Interviewer: An arginine sits on a strand of this target, a Rhodanobacteraceae hydrolase, with glutamates nearby. The binder is a nanobody, and numbering is sequential along each chain.

Target: MLFRAIGLVGTPYRYGGNTPGGGFDCSGLVDYVYRTEAGVALPRTAQEIGALDAPRIRRDDLAPGDLVFFRGRGRRITHVGIYVGEGRFVHAPDTGGTVRLDELDGPYWRQHFLYGKRVLD

Starting binder: QVQLVESGGGLVQAGGSLRLSCVVSGSVSDSSIMGWYRQAPGKQRELVAAIIGKSLTMYVDSVKGRFTISKDNAKKTVYLQMNSLKPEDTADYFCNLLTAGRYGGNVWGQGTQVTVSS

Predicted complex (target, then binder):
Amino acid sequence: MLFRAIGLVGTPYRYGGNTPGGGFDCSGLVDYVYRTEAGVALPRTAQEIGALDAPRIRRDDLAPGDLVFFRGRGRRITHVGIYVGEGRFVHAPDTGGTVRLDELDGPYWRQHFLYGKRVLD
Amino acid sequence: QVQLVESGGGLVQAGGSLRLSCVVSGSVSDSSIMGWYRQAPGKQRELVAAIIGKSLTMYVDSVKGRFTISKDNAKKTVYLQMNSLKPEDTADYFCNLLTAGRYGGNVWGQGTQVTVSS
């Protein structure tokens, strides 16, 4: 799981993308990693993944492999990433960027964090 | 600004041991992930082991129980202790630093060759 996510750092962001060769958007990256490493199919969008009937995880209780969800300007989920431990997550951020590592304590991410979700188990 | 220098590779018989070292120069943020990758001829580079933060370690299944990643913060050095080596462990081994943030990314060393003879 985590090795796959970390190994995809640098892959271009592509709206609607869900493959290493075609690029990733945020939910496409998560879906690819979960499908290839755990055999788990996830819904297409960050909002649908966040709505799954699975435990919501508080920031302080996150474990490696958990999903992390963020809002934009409103209250609704607009973004998802994969928590890799010790306050770090991997995600495909937006157009013009690449899959990258970021910190939950970063100013934007801390302000916009909603909850984690533990889909495995 | 950040440079990684590997050492400790060589030729070893199957069942033997090697310890790889990676010395880090320059400034490294606390958010960075350090690891070891390997690449055999004709194969893709693969992550072998990583250390995240203070003590969270991960290993590819094929090396669990045989390889140990560790670091010495005072020496700015990351180690890979490789025990019970097998011919399939033969590869170039690369130290890696993954930095966080918008301008982050991978920093690579030059590699050190490990050859395990039968």

What are we judging by?

Designer: Every structure and outcome here is computed, not measured. The binder starts out against the target's Arg88 and Glu103, with hydrophobic contacts around Phe3 and Leu101.

Interviewer: Is S31K with M34F and M58G an upgrade?

Designer: Yes, a predicted upgrade, and all three carry forward. In CDR1, Ser31 hydrogen-bonds to the target's Glu103. The longer Lys31 instead reaches the Glu86 backbone and packs against Arg88 and Glu103. Gly58 gives up methionine's packing on the target's Leu2 and Phe3, but binder Ala50 now meets Phe3. Position 34 makes no lasting contact. The credit can't be divided.

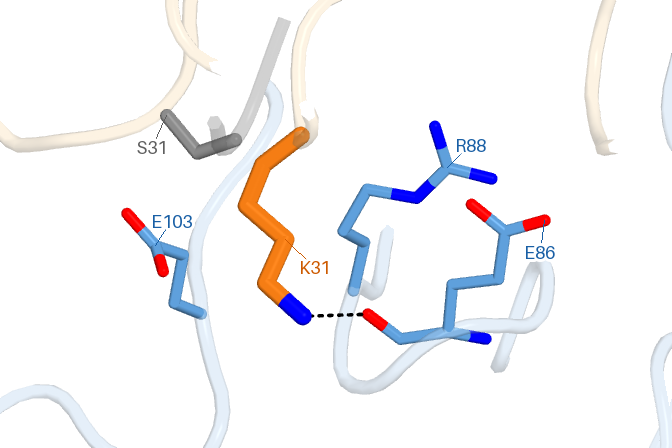
S31K beside Glu86, Arg88 and Glu103, with the old side chain gray, the new orange and target residues blue. Here and below, any dashes link polar atoms that lie close in one sampled model; only those that persist from model to model count as bonds in the text.

Interviewer: Does K31D with G58E and Y103G retain, exceed or fall short of the best design so far?

Designer: It falls far short in the predictions. Asp31 loses the bond to the target's Glu86 and puts negative charge near Glu103, probably causing repulsion. Glu58 packs against the target's Leu2 and Phe3, while binder Ala50 loses Phe3. Position 103 stays off the interface.

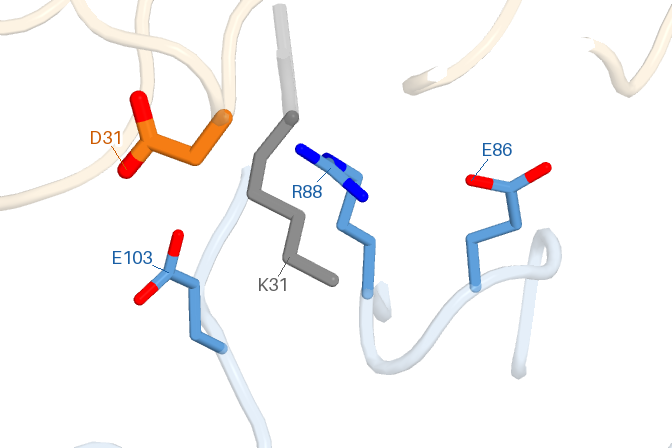
K31D with the target's Glu86, Arg88 and Glu103.

Interviewer: Should I52T with G58Y and Y59S bind worse?

Designer: Yes, far worse, by prediction. In CDR2, polar Thr52 bonds to the target's Glu86, giving up isoleucine's packing on Ile6 and backbone bond to Arg88. Tyr58 meets the target's Leu2 and Phe3, and position 59 remains peripheral. The lost hydrophobic contact may contribute.

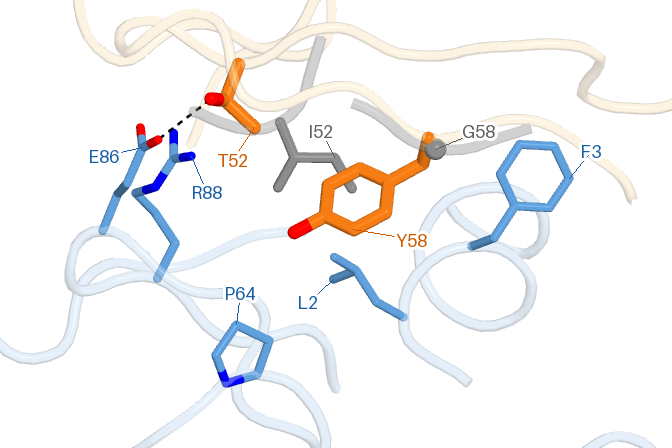
I52T and G58Y near the target's Leu2, Phe3, Glu86 and Arg88, with the old binder overlaid on the new pose.

Interviewer: Is K31R with I33V, K54F and L56A an upgrade?

Designer: No, a predicted downgrade. Arg31 keeps only the backbone bond to the target's Arg88. Val33, shorter than isoleucine, still reaches the target's Ile6 but loses Arg88 and Leu101, suggesting that length matters. Phe54 preserves a backbone bond to the target's Glu86, and Ala56 loses faint contacts.

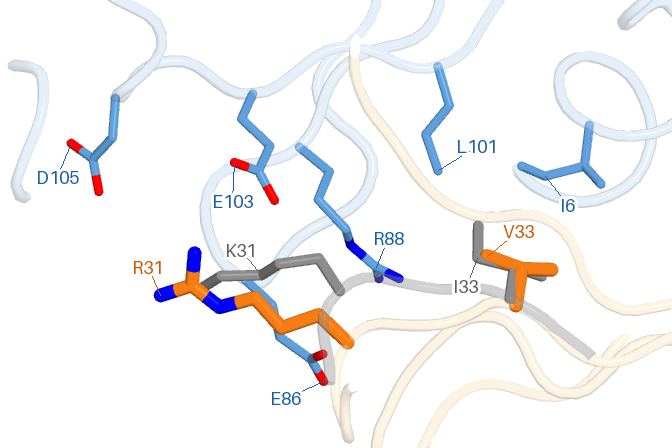
K31R and I33V among the target's Ile6, Arg88, Leu101 and Glu103.

Interviewer: Does I52Y with Y59W, L98F and R102E hold its ground?

Designer: It is predicted to fall far short, with no reliable placement on the target. Aromatic rings may crowd the spaces where binder Ile52 meets the target's Ile6 and Leu98 meets Val9, but that is a guess.

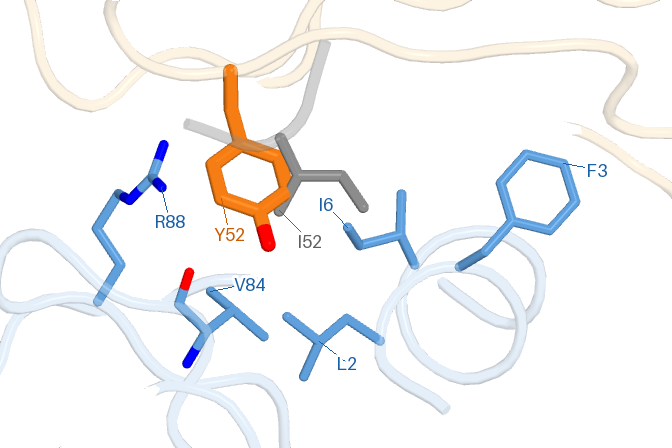
I52Y overlaid on the earlier pose, near the target's Ile6, Val84 and Arg88.

Interviewer: Should K31S with S55R, G58A and L98I bind worse?

Designer: Yes, it is expected to. Ser31 regains its bond to the target's Glu103 but loses the one to Glu86, which Arg55 now contacts through a backbone bond. Ala58 packs on the target's Phe3 as binder Ala50 loses it, so even a methyl group may intrude. Ile98 keeps leucine's contacts.

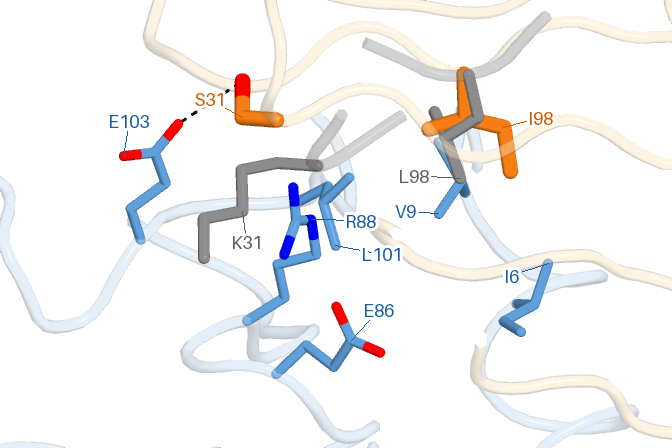
K31S and L98I with the target's Val9, Glu86, Leu101 and Glu103.

Interviewer: Is I33D with K54R and G101R an upgrade?

Designer: No, a large predicted downgrade, and the binder shifts. Asp33 forms a salt bridge with the target's Arg88 but gives up packing on Ile6 and Leu101. Binder positions 54 and 101 lose their backbone bonds. Apparently the charge pair can't make up for those losses.

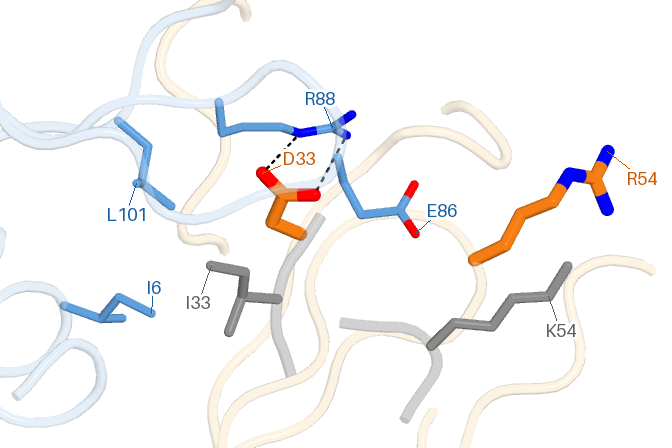
I33D and K54R near the target's Ile6, Glu86, Arg88 and Leu101.

Interviewer: Does S32L with N106D match the best design so far?

Designer: It falls far short in the model, which finds no convincing docking. The original side chains only brush the target's Arg88 and Val9, so contacts don't explain this.

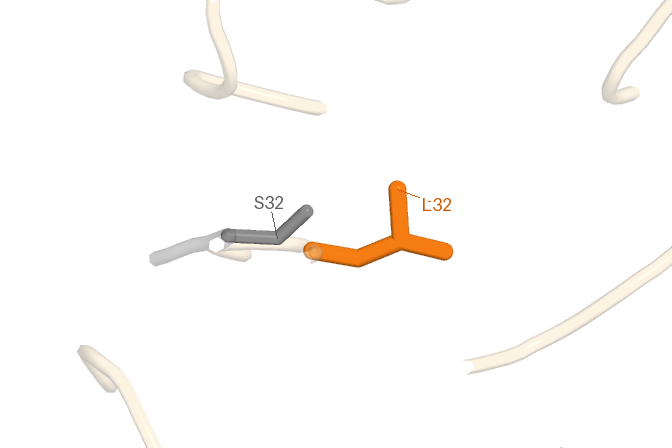
S32L, with no target residue near enough to draw.

Interviewer: Should Y59F with A100T bind worse?

Designer: No, it is predicted to bind better, and both substitutions stay. In CDR3, Thr100 packs against the target's Leu101 and Glu103, as alanine does, and adds a hydrogen bond to Glu103. Its hydroxyl is a plausible cause, since Phe59, like tyrosine, only grazes the target's Phe3.

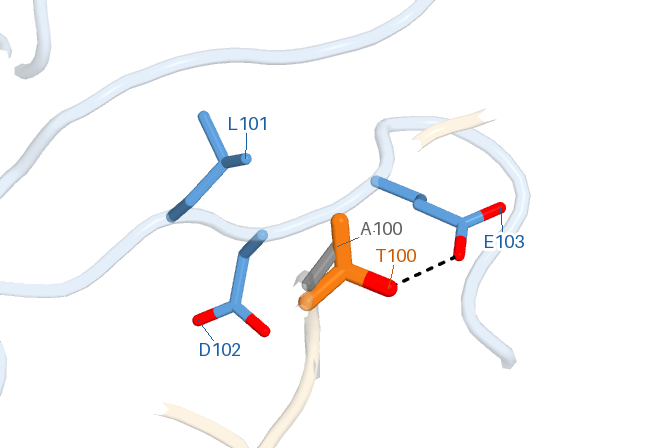
A100T beside the target's Leu101, Asp102 and Glu103.

Interviewer: Is L56R with L98I, Y103G and N106Q an upgrade?

Designer: Yes, a predicted upgrade, so all four carry forward. Arg56 turns a glancing contact into packing on the target's Leu2 and Pro64, and Gln106 does likewise at Val9. Their extra reach may help, even though binder Gly101 loses a backbone bond to the target's Leu101. Ile98 keeps its contacts and Gly103 has no steady ones. Both also appear in losing variants, so a step can't judge its substitutions individually.

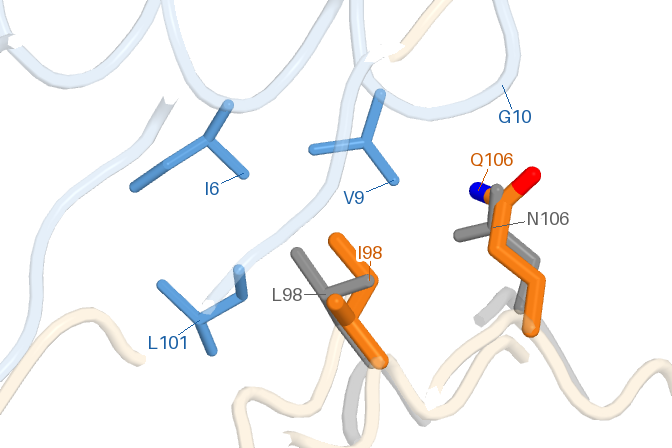
L98I and N106Q near the target's Ile6, Val9 and Leu101.

Interviewer: Does D30Y with K31R, R56I and T99Y exceed that design?

Designer: It falls short in the predictions. Arg31 keeps lysine's contacts and adds a salt bridge to the target's Glu103, while neither tyrosine contributes much contact. The cost may lie in Ile56 loosening from the target's Leu2 and Pro64, or binder Gly101 losing its bond to the target's Asp102.

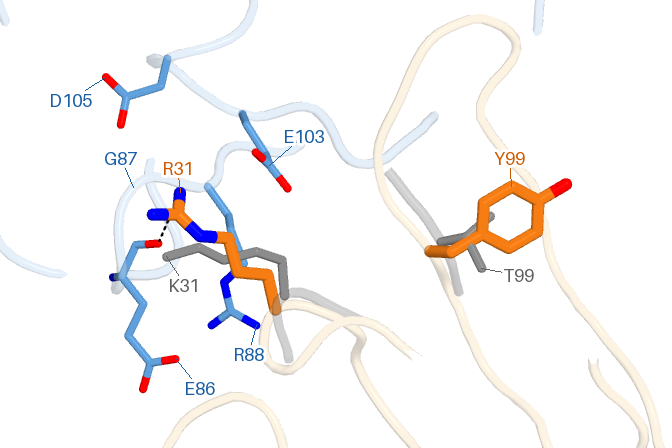
K31R and T99Y with the target's Glu86, Arg88 and Glu103.

Interviewer: Should A50M with R56P, F59M and T100F bind worse?

Designer: Yes, far worse in the model, with no dependable binding position. Ala50 and Thr100 are small residues lying against the target, so bulkier ones may not fit. Proline could also distort CDR2.

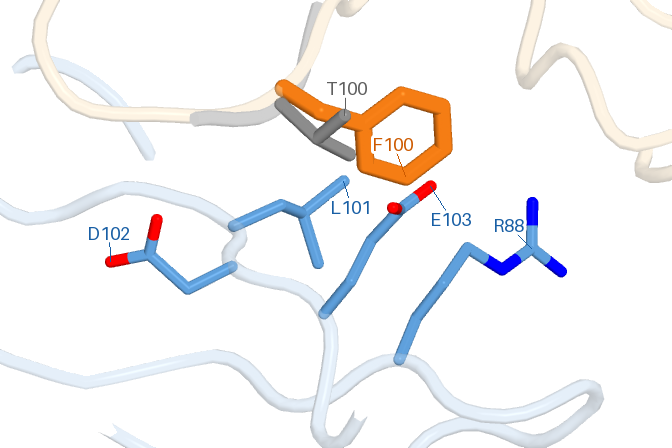
T100F near the target's Arg88, Leu101, Asp102 and Glu103.

Interviewer: Is K31D with S32E, F59L and I98V an upgrade?

Designer: No, a large predicted downgrade. Glu32 gains a salt bridge to the target's Arg88, but Asp31 sits near the like-charged Glu86, and binder Ile52 and Lys54 lose backbone bonds. Leu59 and Val98 change little at the interface. Repulsion is again a suspect.

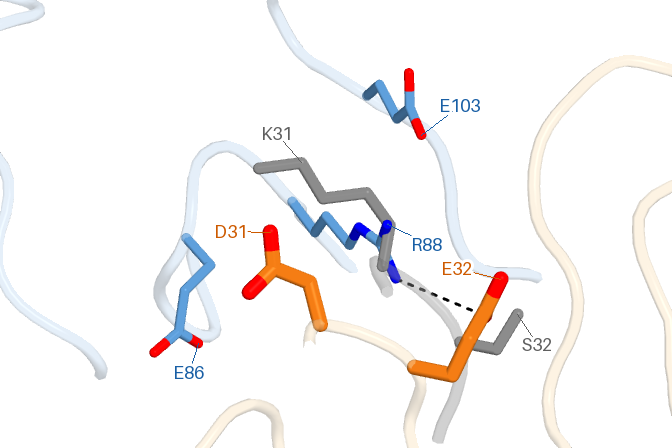
K31D and S32E beside the target's Glu86, Arg88 and Glu103.

Interviewer: Does G53S with G101L retain the binding of the best design so far?

Designer: It roughly retains it, by prediction, and isn't adopted. Ser53 packs against the target's Glu86, while binder position 101 loses its backbone bond to the target's Asp102. These may offset each other, or both matter little.

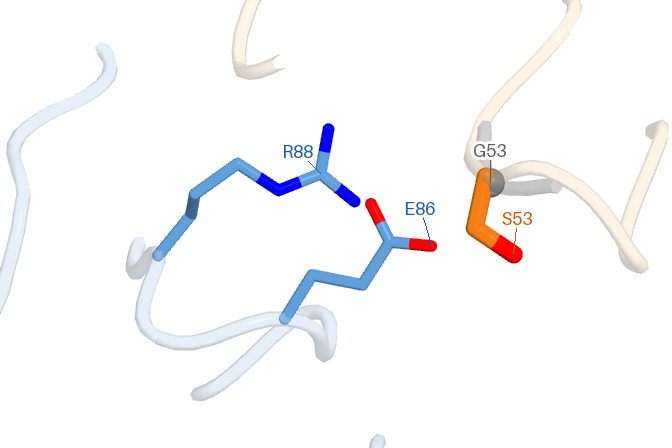
G53S with the target's Glu86 and Arg88.

Interviewer: Should S32Q with K54R, G58V and T99Y bind worse?

Designer: Yes, that is the prediction. Val58 meets the target's Phe3 as binder Ala50 loses it, and Arg54 drops the backbone bond to the target's Glu86. Gln32 and Tyr99 stay marginal. New polar contacts elsewhere apparently don't compensate.

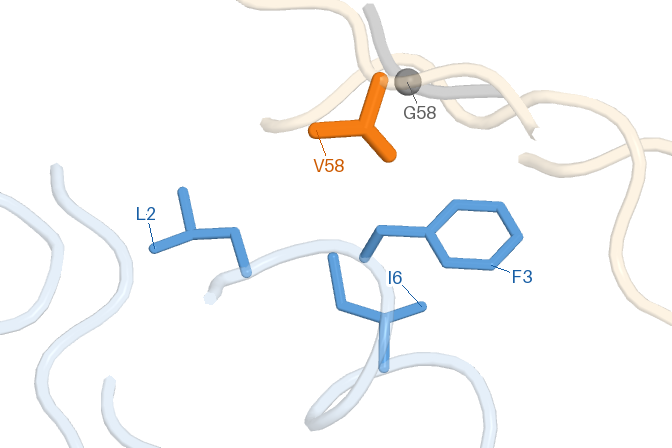
G58V near the target's Leu2, Phe3 and Ile6.

Interviewer: Is K31D with K54L and G58E an upgrade?

Designer: No, a large predicted downgrade. Leu54 keeps the backbone bond to the target's Glu86, but Asp31 loses its own and sits near the negative Glu103. Glu58 packs on the target's Phe3, and binder Ala50 again loses it. Charge and crowding may both contribute.

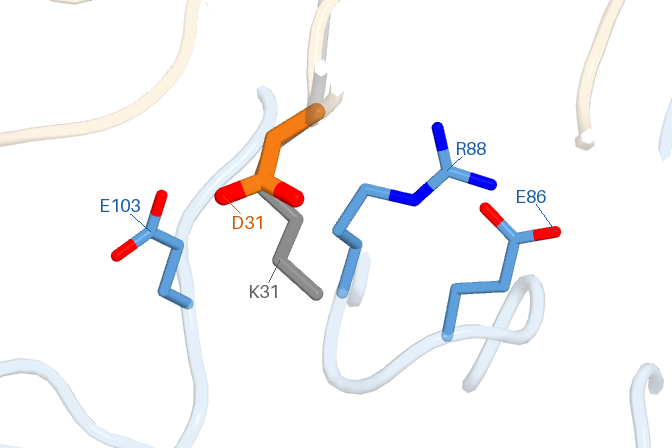
K31D among the target's Glu86, Arg88 and Glu103.

Interviewer: Which design comes out best?

Designer: The one carrying S31K, M34F, L56R, M58G, Y59F, L98I, A100T, Y103G and N106Q. It is predicted to bind far better than the start, with a confidently modelled interface.

Final binder: QVQLVESGGGLVQAGGSLRLSCVVSGSVSDKSIFGWYRQAPGKQRELVAAIIGKSRTGFVDSVKGRFTISKDNAKKTVYLQMNSLKPEDTADYFCNLITTGRGGGQVWGQGTQVTVSS

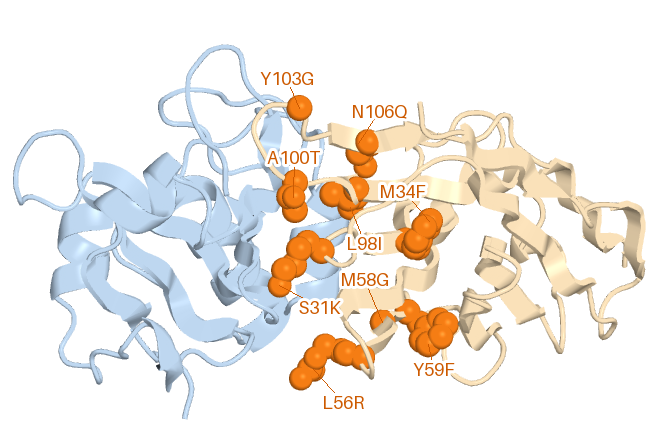
The final complex, target pale blue and binder pale orange, with side chains that differ from the start as orange spheres.

Interviewer: What does this target want from a binder?

Designer: The predictions favor hydrophobic cover for its Phe3, Ile6, Val9 and Leu101, supplied by binder Ile33, Leu47, Ala50, Ile52, Val60 and Ile98. They favor glycine at binder position 58, perhaps because it leaves room for the target's Phe3. Around the target's Glu86, Arg88 and Glu103, they favor Lys31, a small hydrogen-bond donor such as Thr100, and backbone bonds from binder positions 31, 52 and 54. At the edges, long side chains such as Arg56 and Gln106 reach the target's Leu2, Pro64 and Val9.

They disfavor aspartate at binder position 31, added bulk at 50, 52, 58 or 100, and trading hydrophobic packing for a salt bridge. Because the substitutions come in groups, each preference remains an inference.